# Mutations at the interface of a minibinder and a viral capsid protein

## The starting design

The starting design was a helical, 64-residue minibinder set against a capsid protein from Riboviria, possibly a single domain of it.

Target sequence: MTTSITIKDSAGTDTVFTVVRQPSGNQSAILHAVNVTAGMNRTGYAKVELSTRIVNGKTTPVASVTVPFGAVVNGNFVKSGQVSDTRQATQPADAPEKARLDAAAFAKNLAANAQVAALFETGLI

Starting binder sequence: SSPEEEEEKMLDMQDSLMNYVVLVKEGKPGEFDPKEMERLKEMAKESPYPRTFFDTYMEIAAKA

Folding the sequences together gives this model.
């Protein structure tokens, strides 16, 4: 597994996410944003989780992002909540390669589509 | 060691590295415990995962 991934935040700034837990059995891989903020602690790192489940050749890959929010109180981050977003696919054992690849490409390009991006940014259609 | 122990080690490493970079940005790198820096360097030799944390945070510190 790669040791890190780099993705852009909402300002277009590169954010490096680095592996803190490798996948093991049914356990997901966990990656944490490399964060440099005075008073930050482990409850405030943005994270990416990657997992897959394989049962009788059916695969269910999942990628999720979690962004905690809160405030610095007396020099220490206090988490009050989080925002998360999850992508999941279902890939039957007998799925033709083209169908599996088209579904992945459509999902990627759908997320990048301006109307769909606006839906997820605002919560409004 | 168990997956939970390895995860805890990586979380401790990240917390320490973040604290080091904060001290560098404050102009106080000498306040960071030299024994802790030695421990972080030894962890970075163990595998690519702690090495990536170490290298990434050190790069940020160098640009501070």
């Amino acid at each position: 597994m790669t040791t890190s991934i780099t993705i852009k935040d909402s300002a277009g700034t590169d954010t490096v996410f680095t592996v803190v837990r490798q996948p093991s059995g049914n356990q997901s891989a966990i990656l944490h944003a490399v964060n440099v903020t005075a008073g930050m602690n482990r409850t405030g790192y943005a994270k990416v989780e990657l997992s897959t489940r394989i049962v009788n050749g059916k695969t269910t890959p999942v990628a999720s992002v979690t962004v905690p929010f809160g405030a610095v109180v007396n020099g220490n981050f206090v988490k009050s909540g989080q925002v998360s977003d999850t992508r999941q696919a279902t890939q039957p054992a007998d799925a033709p390669e083209k169908a599996r690849l088209d579904a992945a490409a459509f999902a990627k390009n759908l997320a990048a589509n301006a109307q769909v991006a606006a839906l997820f940014e605002t919560g409004l259609i | 060691s168990s997956p939970e122990e390895e995860e805890e080690k990586m979380l401790d490493m990240q917390d320490s590295l973040m604290n080091y970079v904060v001290l560098v940005k404050e102009g106080k790198p000498g306040e960071f415990d030299p024994k802790e820096m030695e421990r972080l360097k030894e962890m970075a030799k163990e595998s690519p995962y702690p090495r990536t944390f170490f290298d990434t945070y050190m790069e940020i510190a160098a640009k501070a």

The binder's helix 1 ran from the target's Arg21 and Arg42, which it met with acidic side chains, to a loop carrying Val36 and Met40. Helix 3 lay against the target's N-terminus, the strand around Val19, and Val34 and Val36. All structures and changes in binding described here were computed, not measured.

## The target's arginines, Val36 and N-terminus

The first candidate changed the binder's Tyr57, which packed on the target's Val34 and Val36, to Phe. Predicted affinity was much lower, and no reliable pose emerged. Phe lacks only the hydroxyl, so that group may matter, although the starting contacts did not show why.

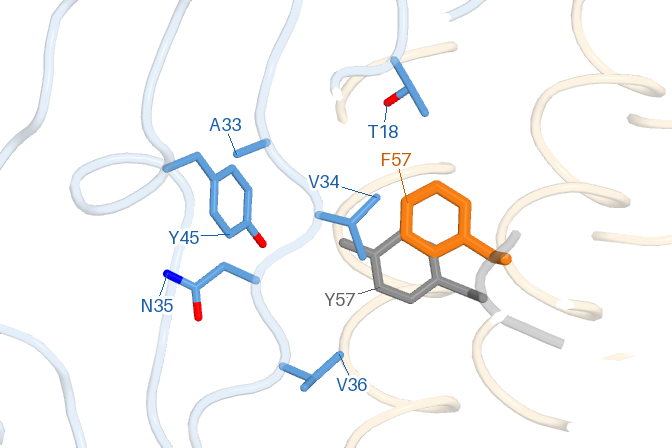
Tyr57 to Phe near the target's Val34, Asn35 and Val36, with the old side chain gray, the new one orange and target residues blue. The close-ups each come from a single predicted structure, whose polar contacts are dashed; some don't hold up in repeat predictions, and the text doesn't count them.

The binder's Glu7, salt-bridged to the target's Arg21, was shortened to Asp. The modelled interface deteriorated. The bridge survived, but binder Tyr49 lost its hydrogen bonds and Thr56 left target Val34, suggesting that the shorter reach shifted the binder.

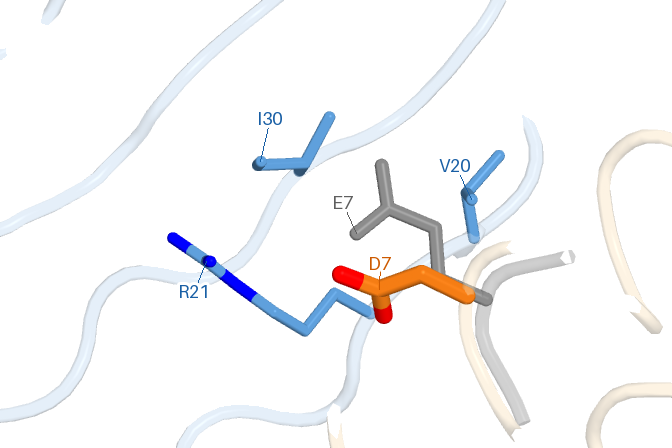
Glu7 to Asp beside the target's Arg21.

The next candidate combined Lys25 to Arg with Tyr49 to Trp. Lys25 had rested on the target's Val36, while Tyr49 had packed on Thr3, Val19 and Gln22 and hydrogen-bonded to Gln22 and the Met1 backbone. The calculation strongly disfavored the pair. Without a dependable pose, the loss could not be assigned to either mutation.

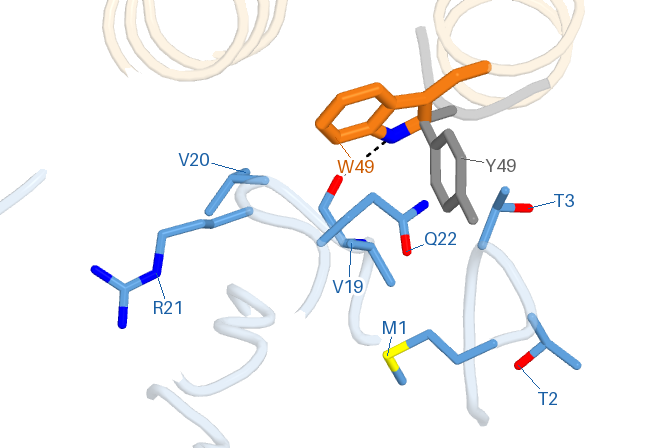
Tyr49 to Trp near the target's Thr3, Val19 and Gln22.

Glu7 to Lys reversed the charge facing the target's Arg21 and was predicted to be deleterious. Lys packed on Arg21 and Ile30, but repulsion between neighboring positive charges probably outweighed that packing.

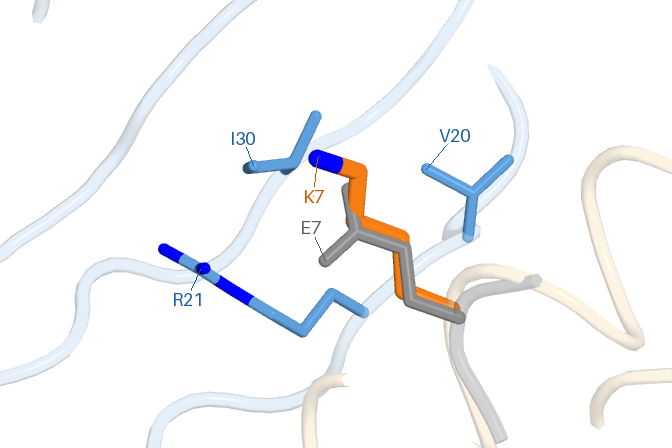
Glu7 to Lys near the target's Arg21 and Ile30.

Tyr49 to Trp was then tested alone at the target's N-terminus. Predicted affinity fell. The larger ring spread along target residues Val19 to Gln22 and bonded to the Val19 backbone, but Tyr's hydrogen bonds vanished, as did those from binder Thr52 to Thr3 and Gln14 to Ala33. Its bulk may have displaced its neighbors.

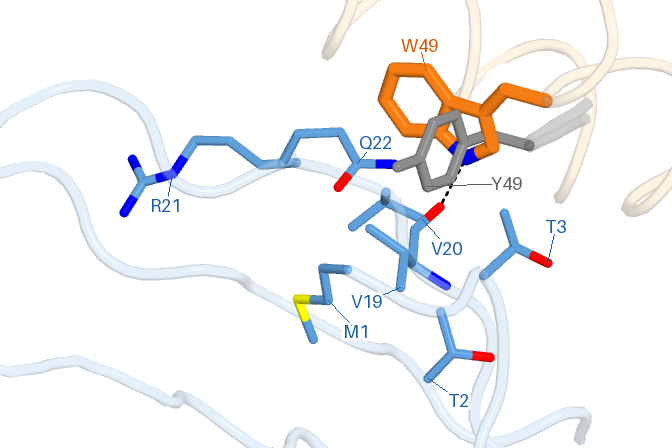
Tyr49 to Trp against the target's Thr3 and Val19 to Gln22.

Asp15 to Lys was paired with Lys25 to Glu. Asp15 had formed a salt bridge with the target's Arg42 and a hydrogen bond with Tyr45, and Lys25 had contacted Val36. The pair was predicted to be very harmful, and the binder could not be placed confidently. Repulsion between Lys15 and Arg42 was a plausible cause, though neither mutation was isolated.

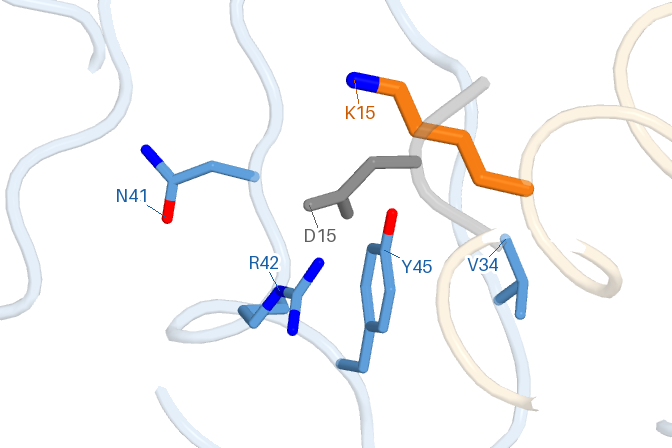
Asp15 to Lys near the target's Arg42 and Tyr45.

## The binder's periphery and the target's Thr37 loop

Pro48 to Gln altered a binder residue that only grazed the target's Thr3. The calculation disfavored it. Gln packed on Thr3, but binder Tyr49 lost its bond to Gln22 and Thr56 its contact with Val34. Proline's rigidity may have helped position helix 3.

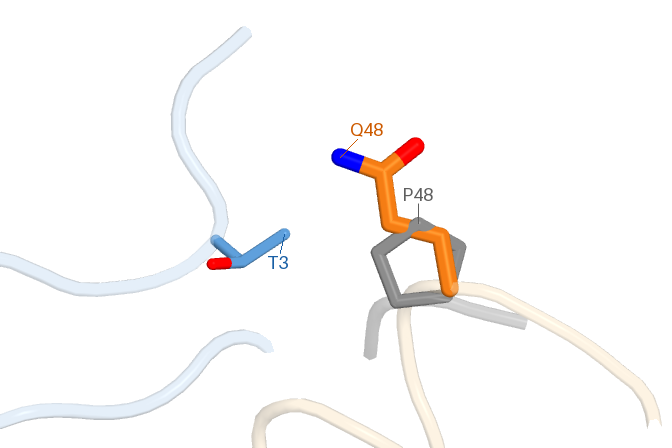
Pro48 to Gln beside the target's Thr3.

The binder's Ser2, which had no persistent contact with the target, became Asp. Predicted affinity was lower. Asp also stayed clear of the target, and the only new contact, binder Leu11 on His32, did not explain the result.

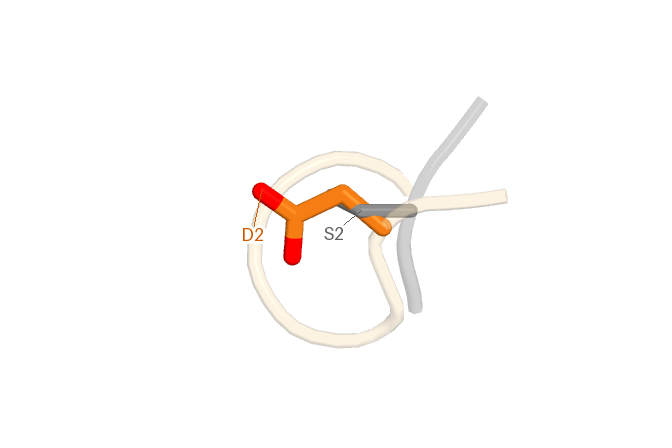
Ser2 to Asp, with no target residue close enough to be drawn.

Met18 to Asn replaced a binder side chain that packed on the target's Met40. The modelled interface improved, and this candidate became the running best. Asn hydrogen-bonded to the backbone of target Thr37. Loops often leave backbone groups available, and a compact amide apparently suited this one better than a flexible hydrophobic chain.

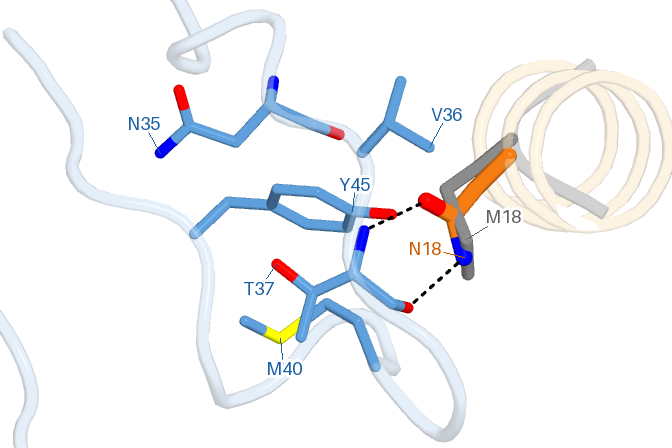
Met18 to Asn near the target's Thr37 and Met40.

## Polar contacts along both helices

With Asn18 carried forward, Glu8 to Asp was combined with Tyr49 to His. Glu8 had been salt-bridged to the target's Arg42, and Tyr49 had spanned Met1, Thr3, Val19 and Gln22. Predicted affinity dropped sharply. Asp made no lasting target contact, and His retained only Gln22. Both were probably too short, but their shares of the loss were unresolved.

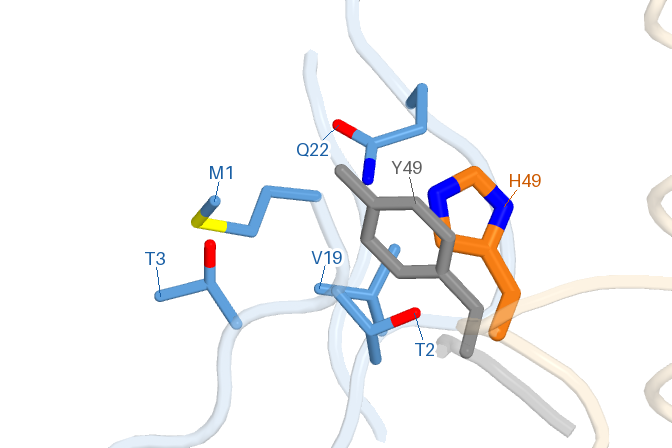
Tyr49 to His near the target's Thr3, Val19 and Gln22.

The binder's Thr52, which hydrogen-bonded to the target's Thr3 and packed on Thr3 and Thr18, was changed to Ile. This was predicted to be harmful. Ile kept the packing but had no hydroxyl for the bond, the likely cost. Binder Tyr49 also lost its bond to Met1.

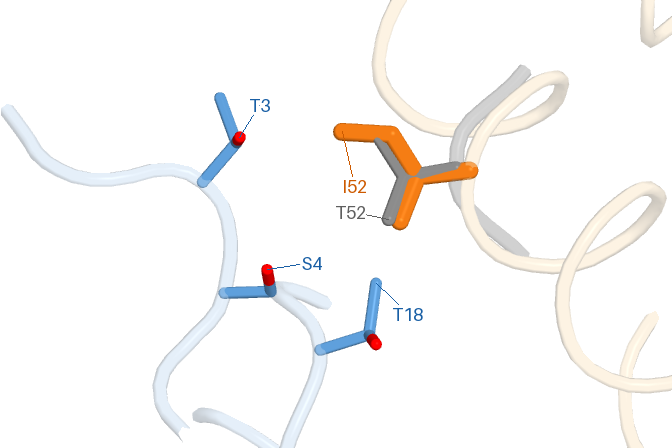
Thr52 to Ile beside the target's Thr3 and Thr18.

Glu7 to Asp, at the salt bridge to the target's Arg21, was repeated in the Asn18 background. Here the modelled interface deteriorated greatly. Asp still touched Arg21, but the bridge broke, as did binder Tyr49's bond to Met1. Together, the variants at this position suggested a need for both negative charge and Glu's length.

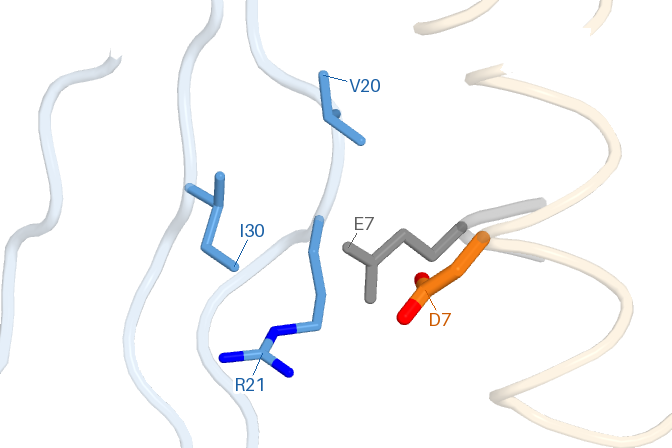
Glu7 to Asp near the target's Val20, Arg21 and Ile30.

Asn18 to His replaced the binder's link to the target's Thr37 backbone. It was disfavored by the calculation. His bonded instead to the Asn35 and Met40 backbones and packed on Val36 and Met40, while binder Phe53 left Val34. The new contacts apparently did not make up for those lost.

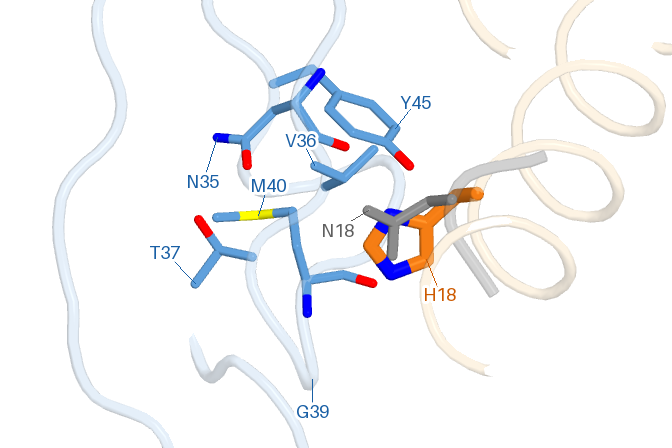
Asn18 to His among the target's Asn35, Val36, Thr37 and Met40.

Tyr49 to Met removed the ring and hydroxyl that engaged the target's N-terminus and Gln22. The mutation was predicted to be deleterious. Met packed on Val19 and Gln22 but missed Thr3 and made no hydrogen bonds, suggesting that hydrophobic character alone was insufficient.

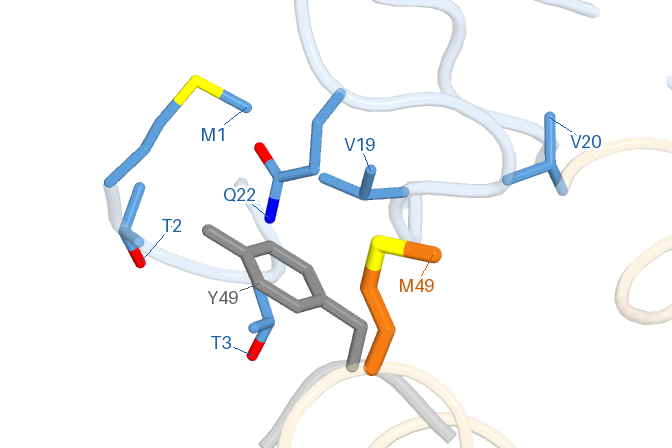
Tyr49 to Met near the target's Thr3, Val19 and Gln22.

The binder's Gln14 had hydrogen-bonded to the target's His32 and Ala33 backbone and packed on His32 and Tyr45. Changing Gln14 to Trp lowered predicted affinity substantially. Trp packed on Asn35 and Tyr45 without those bonds, and binder Leu11, Asn18 and Lys25 also lost contacts. The ring probably pushed helix 1 out of position.

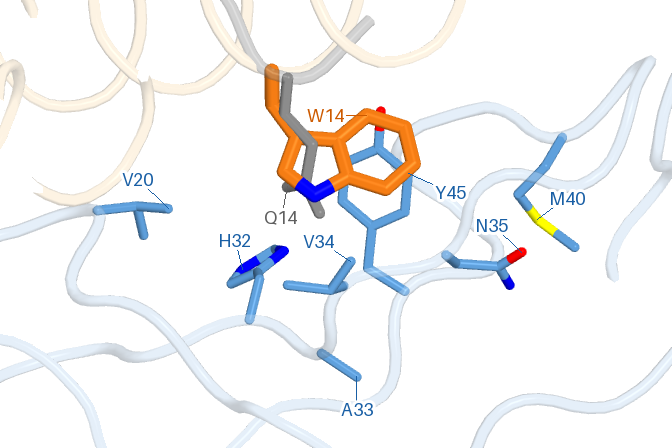
Gln14 to Trp near the target's His32, Ala33, Asn35 and Tyr45.

## The target's Val36 loop and neighboring strand

Asn18 to Ile was combined with Tyr57 to Ile. Asn18 had bonded to the target's Thr37 backbone, while Tyr57, in the running best, packed on Val34 and Val36 and bonded to the Asn35 backbone. The pair was predicted to be strongly deleterious and gave no trustworthy pose. Ile side chains cannot make either bond, a possible explanation that did not separate the mutations.

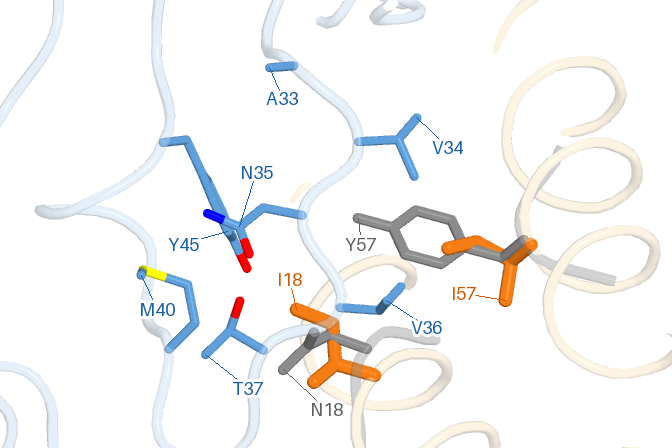
Asn18 to Ile and Tyr57 to Ile around the target's Val34 to Thr37.

Another candidate joined Lys25 to Met with Phe53 to Met. Lys25 had lain on the target's Val36, and Phe53 on Thr18, Val20 and Val34. Predicted affinity was higher, and both mutations entered the running best. Met25 kept the Val36 contact without a charge, which may suit that nonpolar surface. Met53 only brushed the strand, and binder Tyr49 lost its Met1 bond, so the contacts did not clearly explain the gain, and neither mutation could be credited alone.

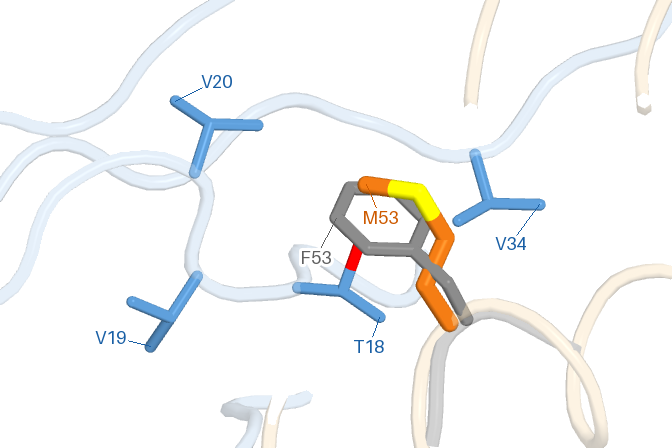
Phe53 to Met near the target's Thr18, Val19, Val20 and Val34.

Asn18 to His, at the contact with the target's Thr37 backbone, was retested in this background. It was predicted to be about neutral, and Asn was retained. This time His reached the Thr37 backbone as well as those of Asn35 and Met40. Keeping the Thr37 bond may explain why it was now tolerated.

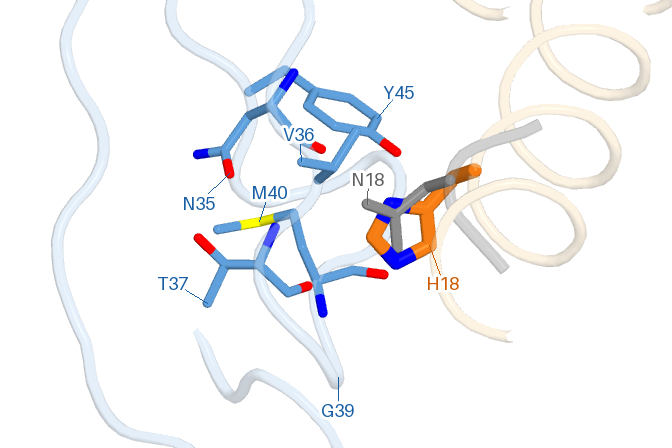
Asn18 to His beside the target's Asn35, Thr37 and Met40.

## What the target wants from a binder

The best design carried Met18 to Asn, Lys25 to Met and Phe53 to Met. Its predicted affinity was much higher than the start's, and its interface was modelled with confidence.

Final binder sequence: SSPEEEEEKMLDMQDSLNNYVVLVMEGKPGEFDPKEMERLKEMAKESPYPRTMFDTYMEIAAKA

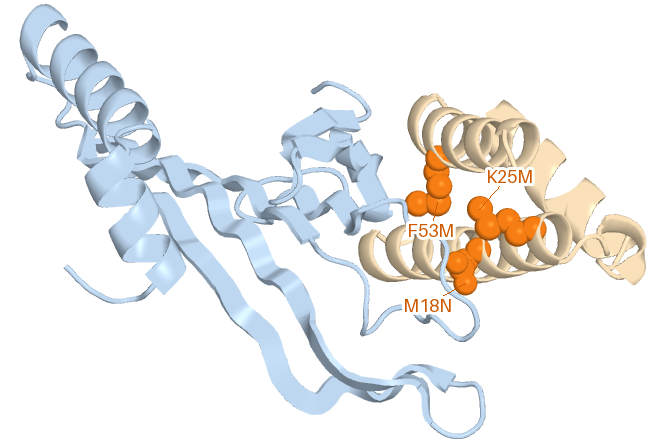
The final complex, with the target pale blue, the binder pale orange and the side chains that differ from the start as orange spheres.

On helix 1, the predictions favored Glu7 opposite the target's Arg21 and retained the acidic Glu8, Asp12 and Asp15 around Arg42. They favored Gln14 for bonding to target His32 and Ala33, and a polar residue at binder position 18 able to reach the Thr37 backbone. The binder's Val21, Met25, Tyr57 and Ile60 covered target Val36 with largely nonpolar surfaces, and Tyr was preferred to Phe at 57.

On helix 3, the calculations also favored Pro48, Tyr49 spanning the target's Thr3, Val19 and Gln22, and the Thr52 hydroxyl beside Thr3. Met53 was supported only together with Met25. The predictions argued against shortening or reversing the acids that face the arginines, placing Trp at binder position 14 or 49, and trading well-placed hydrogen bonds for hydrophobic packing.